Side-chain variants of an antibody Fv against ribosomal protein uL23c

A protein surface that mixes nonpolar side chains with charged groups and exposed backbone poses a chemical problem: a binder must fit the nonpolar parts while compensating any polar atoms it shields from water. The site considered here is such a surface, formed by helices, strands and loops of large ribosomal subunit protein uL23c from Gracilariaceae.

Target sequence: MSNNKNTLALMNIIKRPILTDKTTKMVEDNKYYFAVEIKTKKSEIKQAVEKLFNVKVEKINTLIIRPQKKRIGKHTGYKSQYKKAIVKLNNKYRINLFSDN

Starting antibody Fv: VH: QVQLVQSGAEVKKPGASVKVSCKASGYSFRYSVMHWVRQAPGQGLEWMGYIAPFFGITKYNEKFKGKATMTSDTSASTAYMELSSLRSDDTAVYYCARALSFNNLAMAYWGQGTTVTVSS VL: DIVMTQSPSTLSASVGDRVTITCKASQSVSKELAWYQQKPGKAPKLLISDATTLQSGVPSRFSGSGSGTEFTLTISSLQPDDFATYFCQQTKSTPYTFGQGTKLEIK

The two are predicted to dock like this:
């Protein structure tokens, strides 16, 4: 059976990288921050990262980020809730897209 | 079956701007890396930068910061590069090229090139 | 910036010759090096990625070797289709610099 469909399902777990001054500095420690689907397990996140980037994951920590107020003019709303994944890679691997300066 | 089709040749005067497009087909545009490369007449190849739409990452060769702006429209599977404040030394062929993968940034598939000529 | 220096700049050879093009990096790029072929008026074509990995559809007479700072592209028996300009490129760190090119001409 082709793995193309499984790869797309795995990509849906990982929504986007979290890129800030703090998280960019953590790339030096081979740690990468992602927003992921809230209802995912660490094992699923590990599998998704390993398949998507062809790397080996050493450790994953997760936490849920609560909705935050967002002000647009005179209206108040909330940002979507998400899960933050902190992914430490095996020292033999890096994700070049994040670390290339 | 991967195909990158670029917009047609442009002739511009100094001070103008130009926006080159690169329409992709035959692969998942969102989950790929698109490079831009230039080649001045009779010269070698020069990497300008890349865009990675899924990650919202754009990386520029420092030489082209302020000159080039790279954007994309994922729903149209199209990458764009805008060059501002054109000068005669911006005359070149501009290529888009797709990387092999996120972890192998060698340029596997190339557009046909867009010639931008800047003359007074 | 990592400077990529190719030698020779121009190479004249006959069909059937074994030819070698060298690419030297100003600092280590590990194995993150690609080779491209370009013919006049055409876009470059990827021949080799990761220093040694031959791309699909590229004839087996092409091979790459090296790691660190010195890399070699070899064509074991030159064919008429091989007369072109060849570029190396490092993909280790931005900017992803190219060598100046090697023009392979028919003798």

Binder residues are marked VH (heavy chain) or VL (light chain), and unmarked residues belong to the target. Numbering is sequential along each chain and follows no antibody scheme. All structures are predictions, and every outcome is computed from the modelled interface rather than measured. Each trial edits the baseline, meaning the best design so far, and is compared with it.

(1) VH R30Q/F54E alters CDR-H1 and CDR-H2. In the starting design, VH Arg30 grazes Lys15 and VH Phe54 rests against Ile14. The variant ranks worse. It cannot be placed reliably on the target, so its contacts are unknown. A carboxylate is plausibly a poor substitute for a ring beside isoleucine, although the two edits cannot be separated.

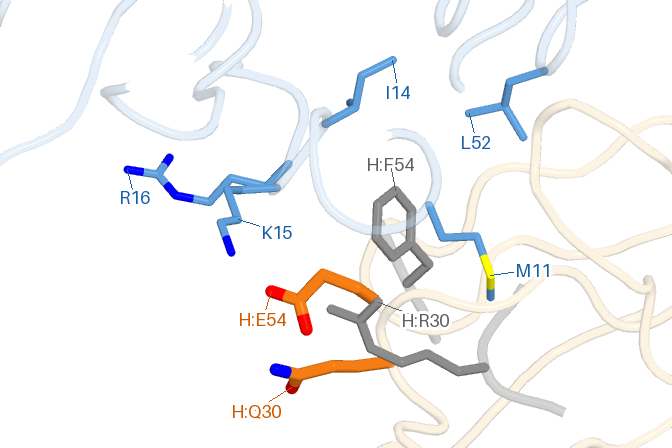
VH R30Q/F54E near Met11, Ile14 and Lys15, with old side chains in gray, new ones in orange and target residues in blue. Each close-up shows one of several predicted models, with close polar atoms joined by dashes; a bond that most other predictions lack is treated as absent in the text.

(2) VH F55W/K59D lies within CDR-H2, where VH Phe55 sits among Pro17, Phe53, Leu97 and Phe98 and VH Lys59 lightly contacts Asp100 and Asn101. The predicted effect is negative, and no dependable binding geometry emerges. The larger indole may crowd its nonpolar neighbors, or the new aspartate may repel Asp100.

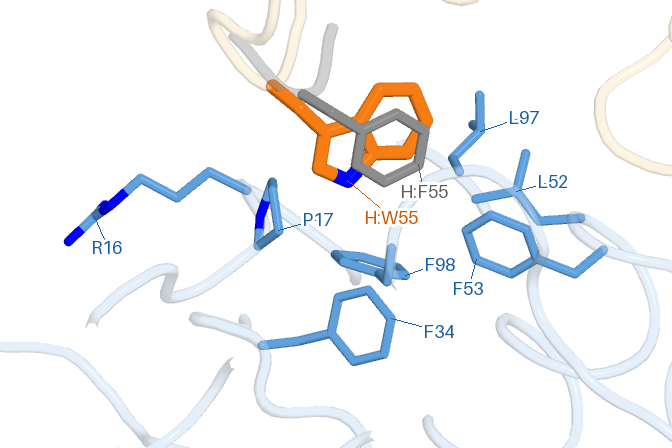
VH F55W superimposed on the baseline pose, with Pro17, Phe53, Leu97 and Phe98.

(3) VH Y31E/F102R replaces two aromatic residues with charged ones. VH Tyr31 contacts Met11, while VH Phe102 in CDR-H3 covers Leu52, Phe53 and Leu97. The pair is predicted to be roughly neutral and is not kept. The Fv adopts a different pose, with VH Glu31 against Arg16 and VH Arg102 hydrogen bonded to the backbone of Met11, Ile14 and Lys15, and through its own backbone to Asn12. These polar contacts may offset the lost nonpolar ones.

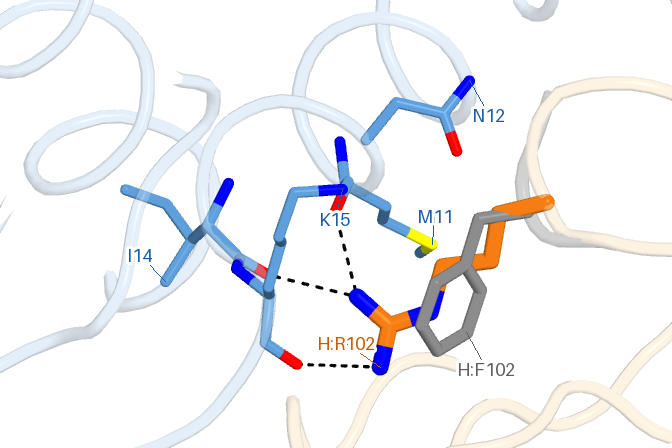
VH F102R with Met11, Asn12, Ile14 and Lys15, the baseline binder superimposed on the variant's pose.

(4) VH K59Y/N103S changes the lysine bordering Asp100 and Asn101, together with a CDR-H3 asparagine that hydrogen bonds to the Phe53 backbone. The combination is computed to be unfavorable, and its placement is uncertain. Serine may be too short to reach that backbone, though the added tyrosine could also interfere.

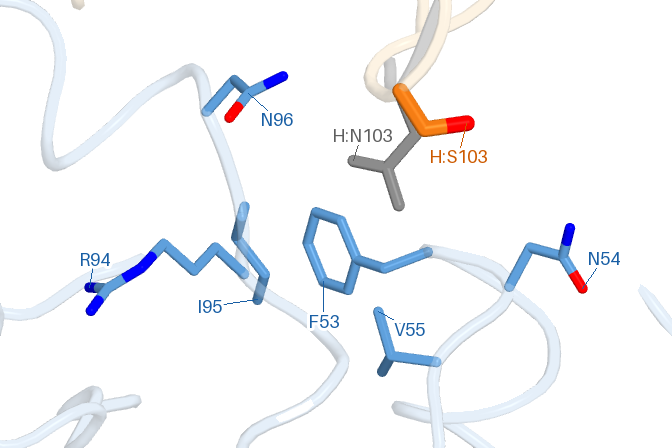
VH N103S superimposed on the baseline pose, with Phe53, Arg94 and Asn96.

(5) VH F54Y/VL K92H adds a hydroxyl to the ring against Ile14 and replaces a CDR-L3 lysine that just reaches Asp100. This design ranks lower. Without a trustworthy model of the complex, the cause is unresolved; one possibility is the cost of burying a hydroxyl that lacks a partner.

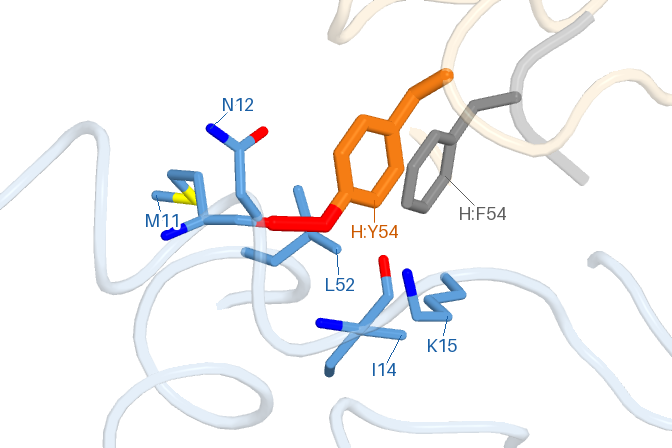
VH F54Y near Met11, Ile14 and Lys15.

(6) VH Y31H/F54T puts smaller side chains in place of the rings contacting Met11 and Ile14, respectively. The edits are predicted to be deleterious, leaving the starting design as the baseline. The variant has no well-defined pose. Both replacements offer less nonpolar surface, which probably suits these target residues poorly.

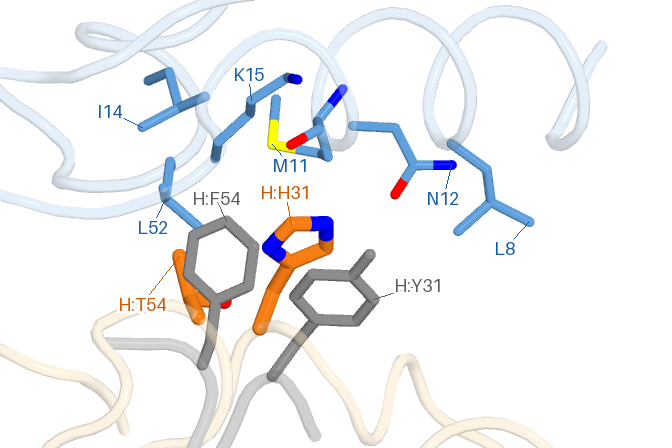
VH Y31H/F54T near Met11, Ile14 and Leu52.

(7) VH I57T/F102I changes a CDR-H2 isoleucine touching Leu19 and the phenylalanine over Leu52, Phe53 and Leu97. The variant ranks better, and both edits enter the baseline. VH Thr57 contacts Phe98 and hydrogen bonds to its backbone, while VH Ile102 lies against Phe53 and Phe98. Elsewhere, VH Tyr31 gains a hydrogen bond to the Met11 backbone and VH Asn103 meets Ile95. A closer fit around Phe98 may explain the gain, which cannot be assigned to either edit alone.

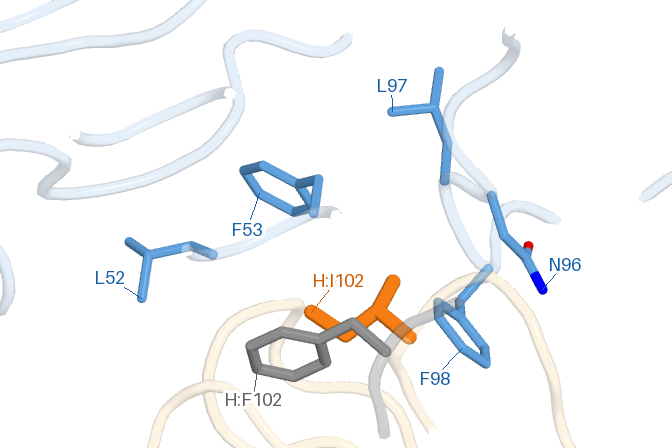
VH F102I beside Leu52, Phe53, Leu97 and Phe98.

(8) VH T57I/N103Y removes the threonine bonded to Phe98 and the asparagine that now touches Ile95 and hydrogen bonds to the backbone of Phe53, Arg94 and Asn96. The predicted effect is strongly negative. No reliable complex is obtained. A bulky phenol is unlikely to reproduce the bonding of a compact amide, although the loss of threonine may contribute.

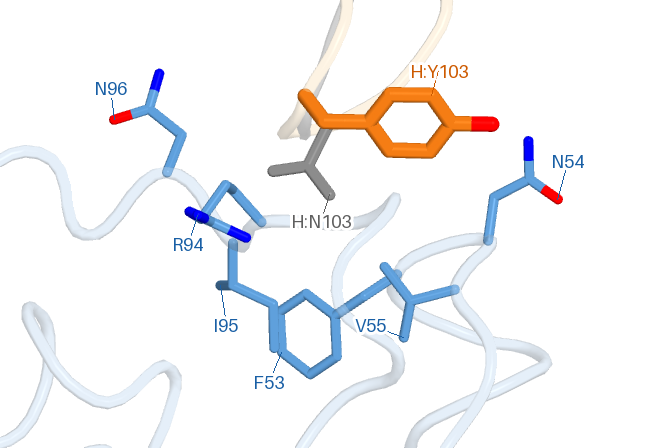
VH N103Y superimposed on the baseline pose, with Phe53, Arg94, Ile95 and Asn96.

(9) VH T57I/VL Y96L replaces the same threonine along with a CDR-L3 tyrosine that has no persistent target contact in the baseline. The ranking is essentially unchanged, and the baseline stays. VH Ile57 contacts Leu97 and Phe98, while VL Leu96 remains unengaged. VH Val33 and VH Phe55 gain nonpolar contacts as VH Asn103 loses Ile95 and Asn96. The threonine hydrogen bond thus appears dispensable, suggesting that VH N103Y is the larger liability in trial 8.

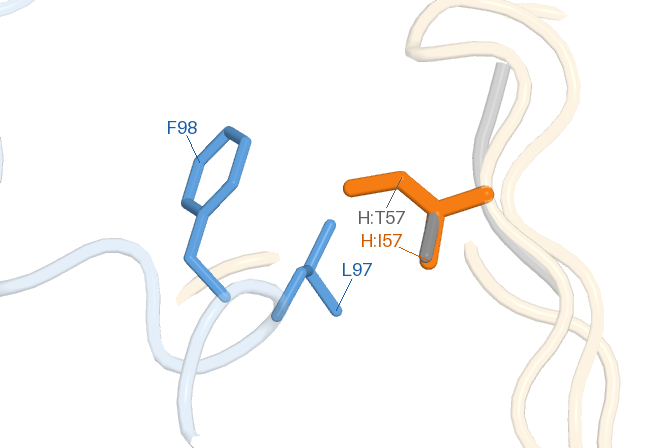
VH T57I with Leu97 and Phe98, the baseline binder superimposed on the variant's pose.

(10) VH Y31F/VL V29I removes a hydroxyl and enlarges a CDR-L1 residue that makes no lasting target contact. VH Tyr31 touches Met11 and Leu52 and hydrogen bonds to the backbone of Met11 and Ile14. The pair is computed to be highly favorable and is carried forward. The pose shifts, seating VH Phe31 among Met11, Ile14, Leu52 and Phe53. VH Arg30 gains a bond to the Met11 backbone and VH Ile102 reaches Leu97, whereas VL Ile29 forms no stable contact. The plain ring probably settles more fully into this nonpolar patch.

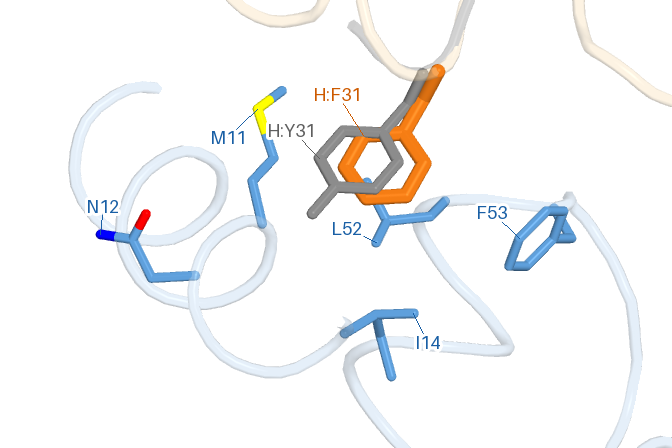
VH Y31F among Met11, Ile14, Leu52 and Phe53.

(11) VH Y27R/F31L replaces that ring and a CDR-H1 tyrosine lying against Leu8 and Met11. The design ranks far lower. VH Arg27 holds no steady contact, and VH Leu31 keeps Met11 and Leu52 but loses Ile14 and Phe53. Other loops both gain and lose contacts. Reduced coverage of the nonpolar surface around Met11 is a likely cause.

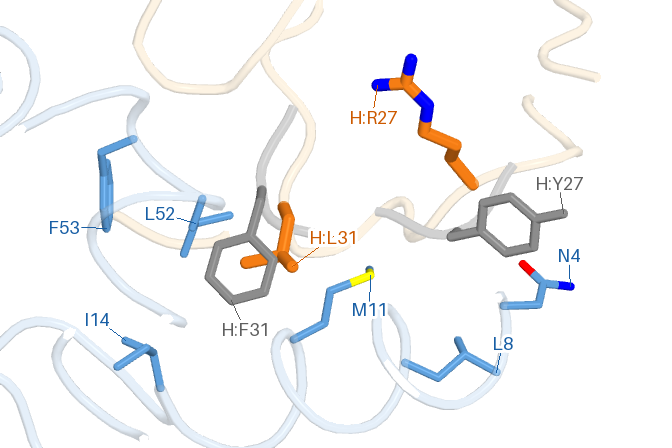
VH Y27R/F31L with Leu8, Met11, Ile14, Leu52 and Phe53.

(12) VH F31Y/I102F restores two starting residues, replacing the ring in the Met11 patch and the isoleucine against Phe53 and Leu97. Together they are predicted to be strongly deleterious. VH Phe102 contacts Leu52, Phe53 and Leu97, but VH Tyr31 retains only Met11. VH Arg30 loses its bonds to the Met11 and Ile14 backbone, and VH Phe54 parts from Phe53. These losses seem to outweigh anything the larger CDR-H3 residue adds.

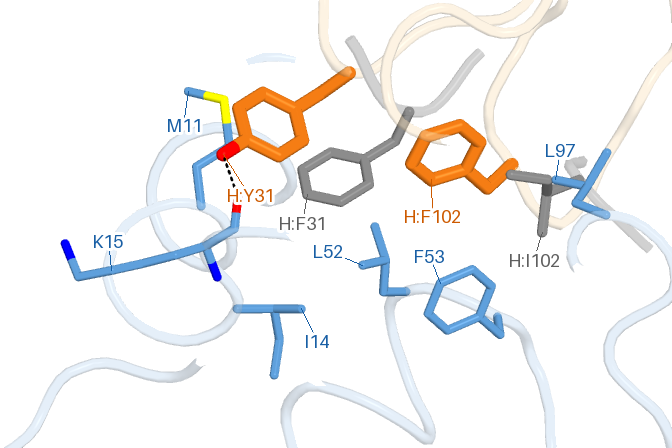
VH F31Y/I102F with Met11, Ile14, Leu52, Phe53 and Leu97.

(13) VH F31Y alone adds a hydroxyl to the ring contacting Met11, Ile14, Leu52 and Phe53. The variant ranks far worse. VH Tyr31 touches Met11 and Leu52 and bonds to the backbone of Met11 and Ile14, while VH Arg30 loses its bonds to those same backbone segments and VH Phe54 again leaves Phe53. The hydroxyl apparently displaces a neighbor's hydrogen bonds at the expense of nonpolar fit. This single edit also identifies VH Phe31 as the main source of the gain in trial 10.

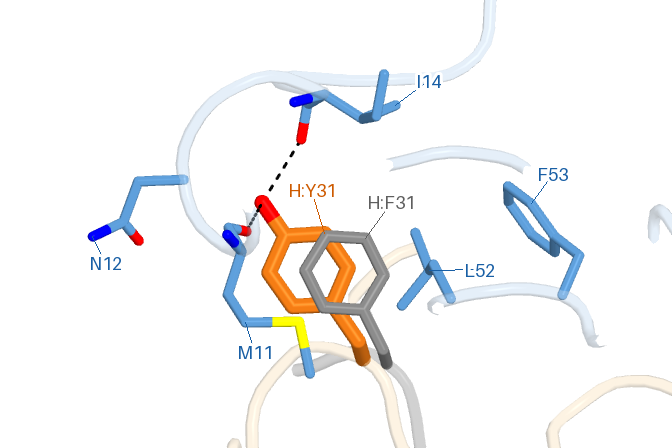
VH F31Y among Met11, Ile14, Leu52 and Phe53.

(14) VH Y27L/S101G changes the tyrosine against Leu8 and Met11 and a CDR-H3 serine that brushes Asn54. A large negative effect is predicted. Neither new residue consistently engages the target, and VH Phe31 loses Ile14, although VH Phe55 gains Ile95. Leucine may lack the reach of tyrosine, and glycine may loosen its loop.

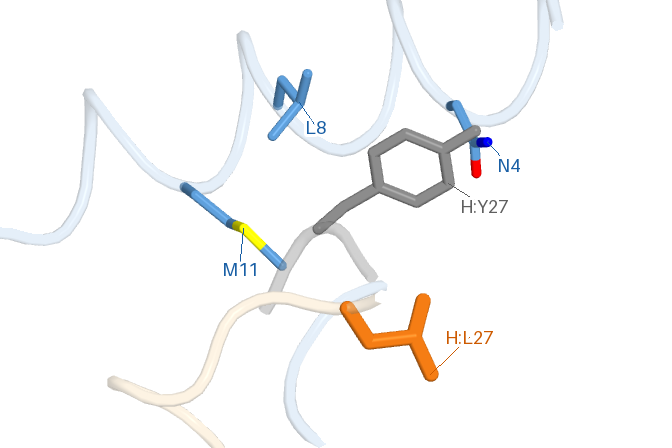
VH Y27L near Asn4, Leu8 and Met11.

(15) VH R30Y replaces the arginine that hydrogen bonds to the backbone of Met11, Ile14 and Lys15. The edit is predicted to be beneficial and joins the baseline. VH Tyr30 bonds only to the Lys15 backbone. In CDR-H3, VH Ile102 trades Leu97 for Leu52, VH Leu105 takes up Leu97, and VH Asn103 settles against Phe53. The local contacts do not explain the gain; it may reflect this repacking or the removal of a positive charge near Lys15 and Arg16.

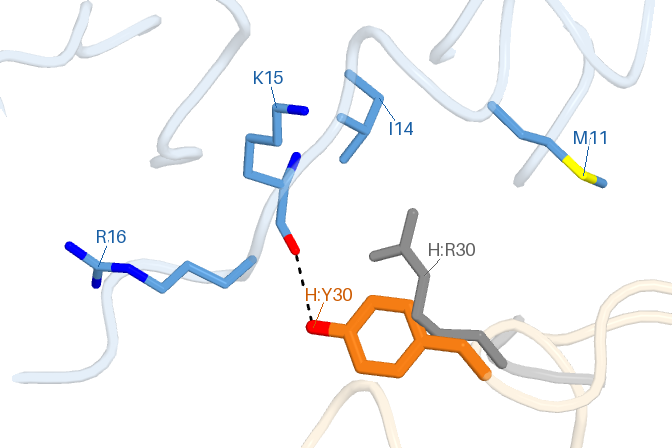
VH R30Y beside Met11, Ile14, Lys15 and Arg16.

(16) VH S28V/F31L alters a CDR-H1 serine touching Met11 and the phenylalanine now against Met11, Ile14 and Leu52. The result is computed to be very unfavorable. VH Val28 preserves the Met11 contact, but VH Leu31 reaches only Met11 and Leu52, and VH Leu105 loses Leu97. As in trial 11, leucine seems unable to span the patch to Ile14, though neither trial tests it alone.

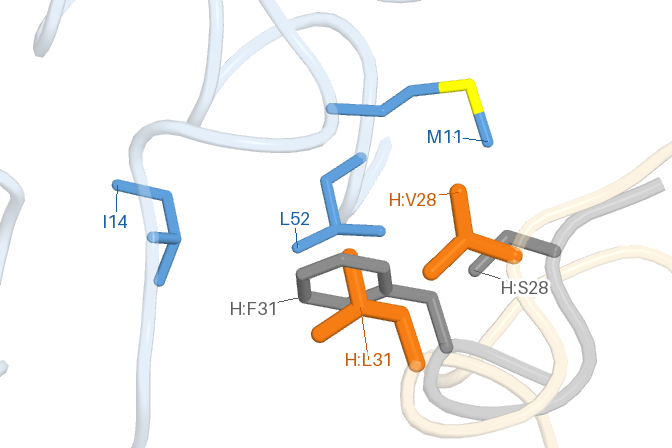
VH S28V/F31L with Met11, Ile14 and Leu52.

(17) VH S28T/F31E edits the same serine by Met11 and the same ring against Met11, Ile14 and Leu52. This variant ranks much lower and has no credible pose. Burying a carboxylate among these side chains would probably be costly. Glutamate is tolerated at this position in trial 3, but against an earlier baseline, with another partner edit and in a different pose.

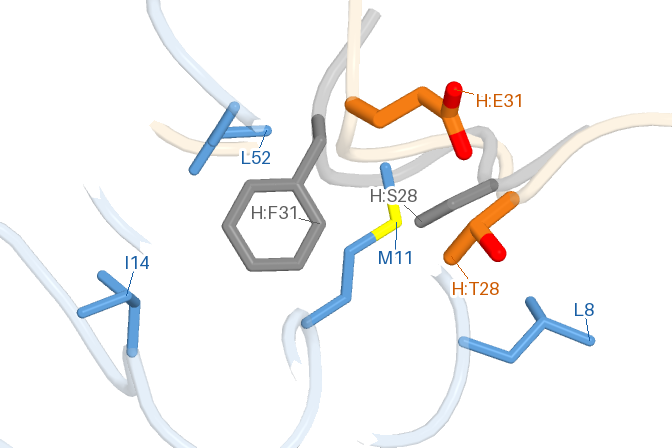
VH S28T/F31E superimposed on the baseline pose, with Leu8, Met11, Ile14 and Leu52.

(18) VH F54W/N103I replaces the ring now surrounded by Ile14, Arg16, Pro17, Phe34 and Phe53, and the asparagine bonded to the backbone of Phe53 and Arg94. The predicted effect is sharply negative, and the edits are dropped. The model is too uncertain to assign contacts. Tryptophan may overfill the available space, and the isoleucine side chain cannot form hydrogen bonds.

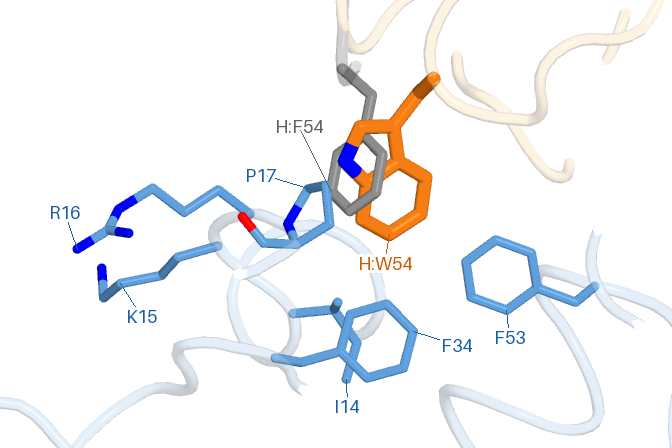
VH F54W among Ile14, Arg16, Pro17, Phe34 and Phe53.

The best design overall is that of trial 15, which carries VH R30Y/Y31F/I57T/F102I and VL V29I. It ranks far better than the start, and its interface is predicted with confidence.

Final sequence: VH: QVQLVQSGAEVKKPGASVKVSCKASGYSFYFSVMHWVRQAPGQGLEWMGYIAPFFGTTKYNEKFKGKATMTSDTSASTAYMELSSLRSDDTAVYYCARALSINNLAMAYWGQGTTVTVSS VL: DIVMTQSPSTLSASVGDRVTITCKASQSISKELAWYQQKPGKAPKLLISDATTLQSGVPSRFSGSGSGTEFTLTISSLQPDDFATYFCQQTKSTPYTFGQGTKLEIK

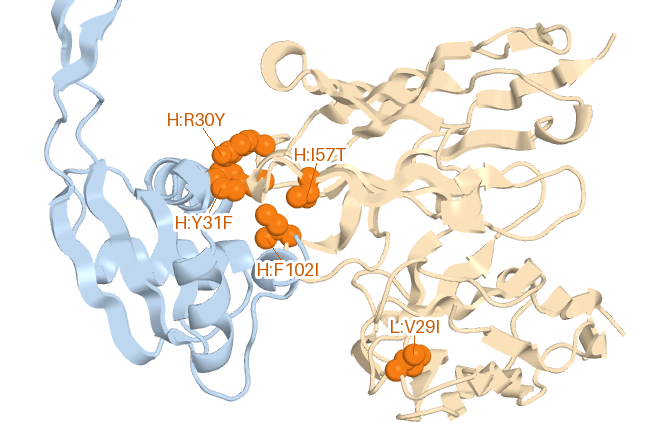
The final complex, with the target in pale blue, the binder in pale orange and side chains that differ from the start as orange spheres.

The predictions favor a VH-dominated interface that covers the target's nonpolar side chains and hydrogen bonds to the adjoining backbone. The clearest preference is for VH Phe31, an aromatic ring without a hydroxyl, against Met11, Ile14 and Leu52. VH Phe54 and VH Phe55 extend that coverage across Pro17 and Phe34 to Leu97 and Phe98, supported by VH Ile102 on Leu52 and Phe53 and by VH Tyr50 and VH Leu105 on Leu97. The backbone partners are VH Tyr30, preferred over arginine beside Lys15, and the compact amide of VH Asn103 at Phe53 and Arg94. VH position 57 appears to accept threonine or isoleucine.

In this pose, the predictions disfavor tyrosine at VH position 31. On the less direct evidence of paired edits, they also disfavor leucine or glutamate there, smaller, larger or more polar replacements for VH Phe54, tryptophan in place of VH Phe55, and the loss of VH Tyr27 or VH Asn103. Hydrogen bonds appear worthwhile here when they leave the nonpolar fit intact.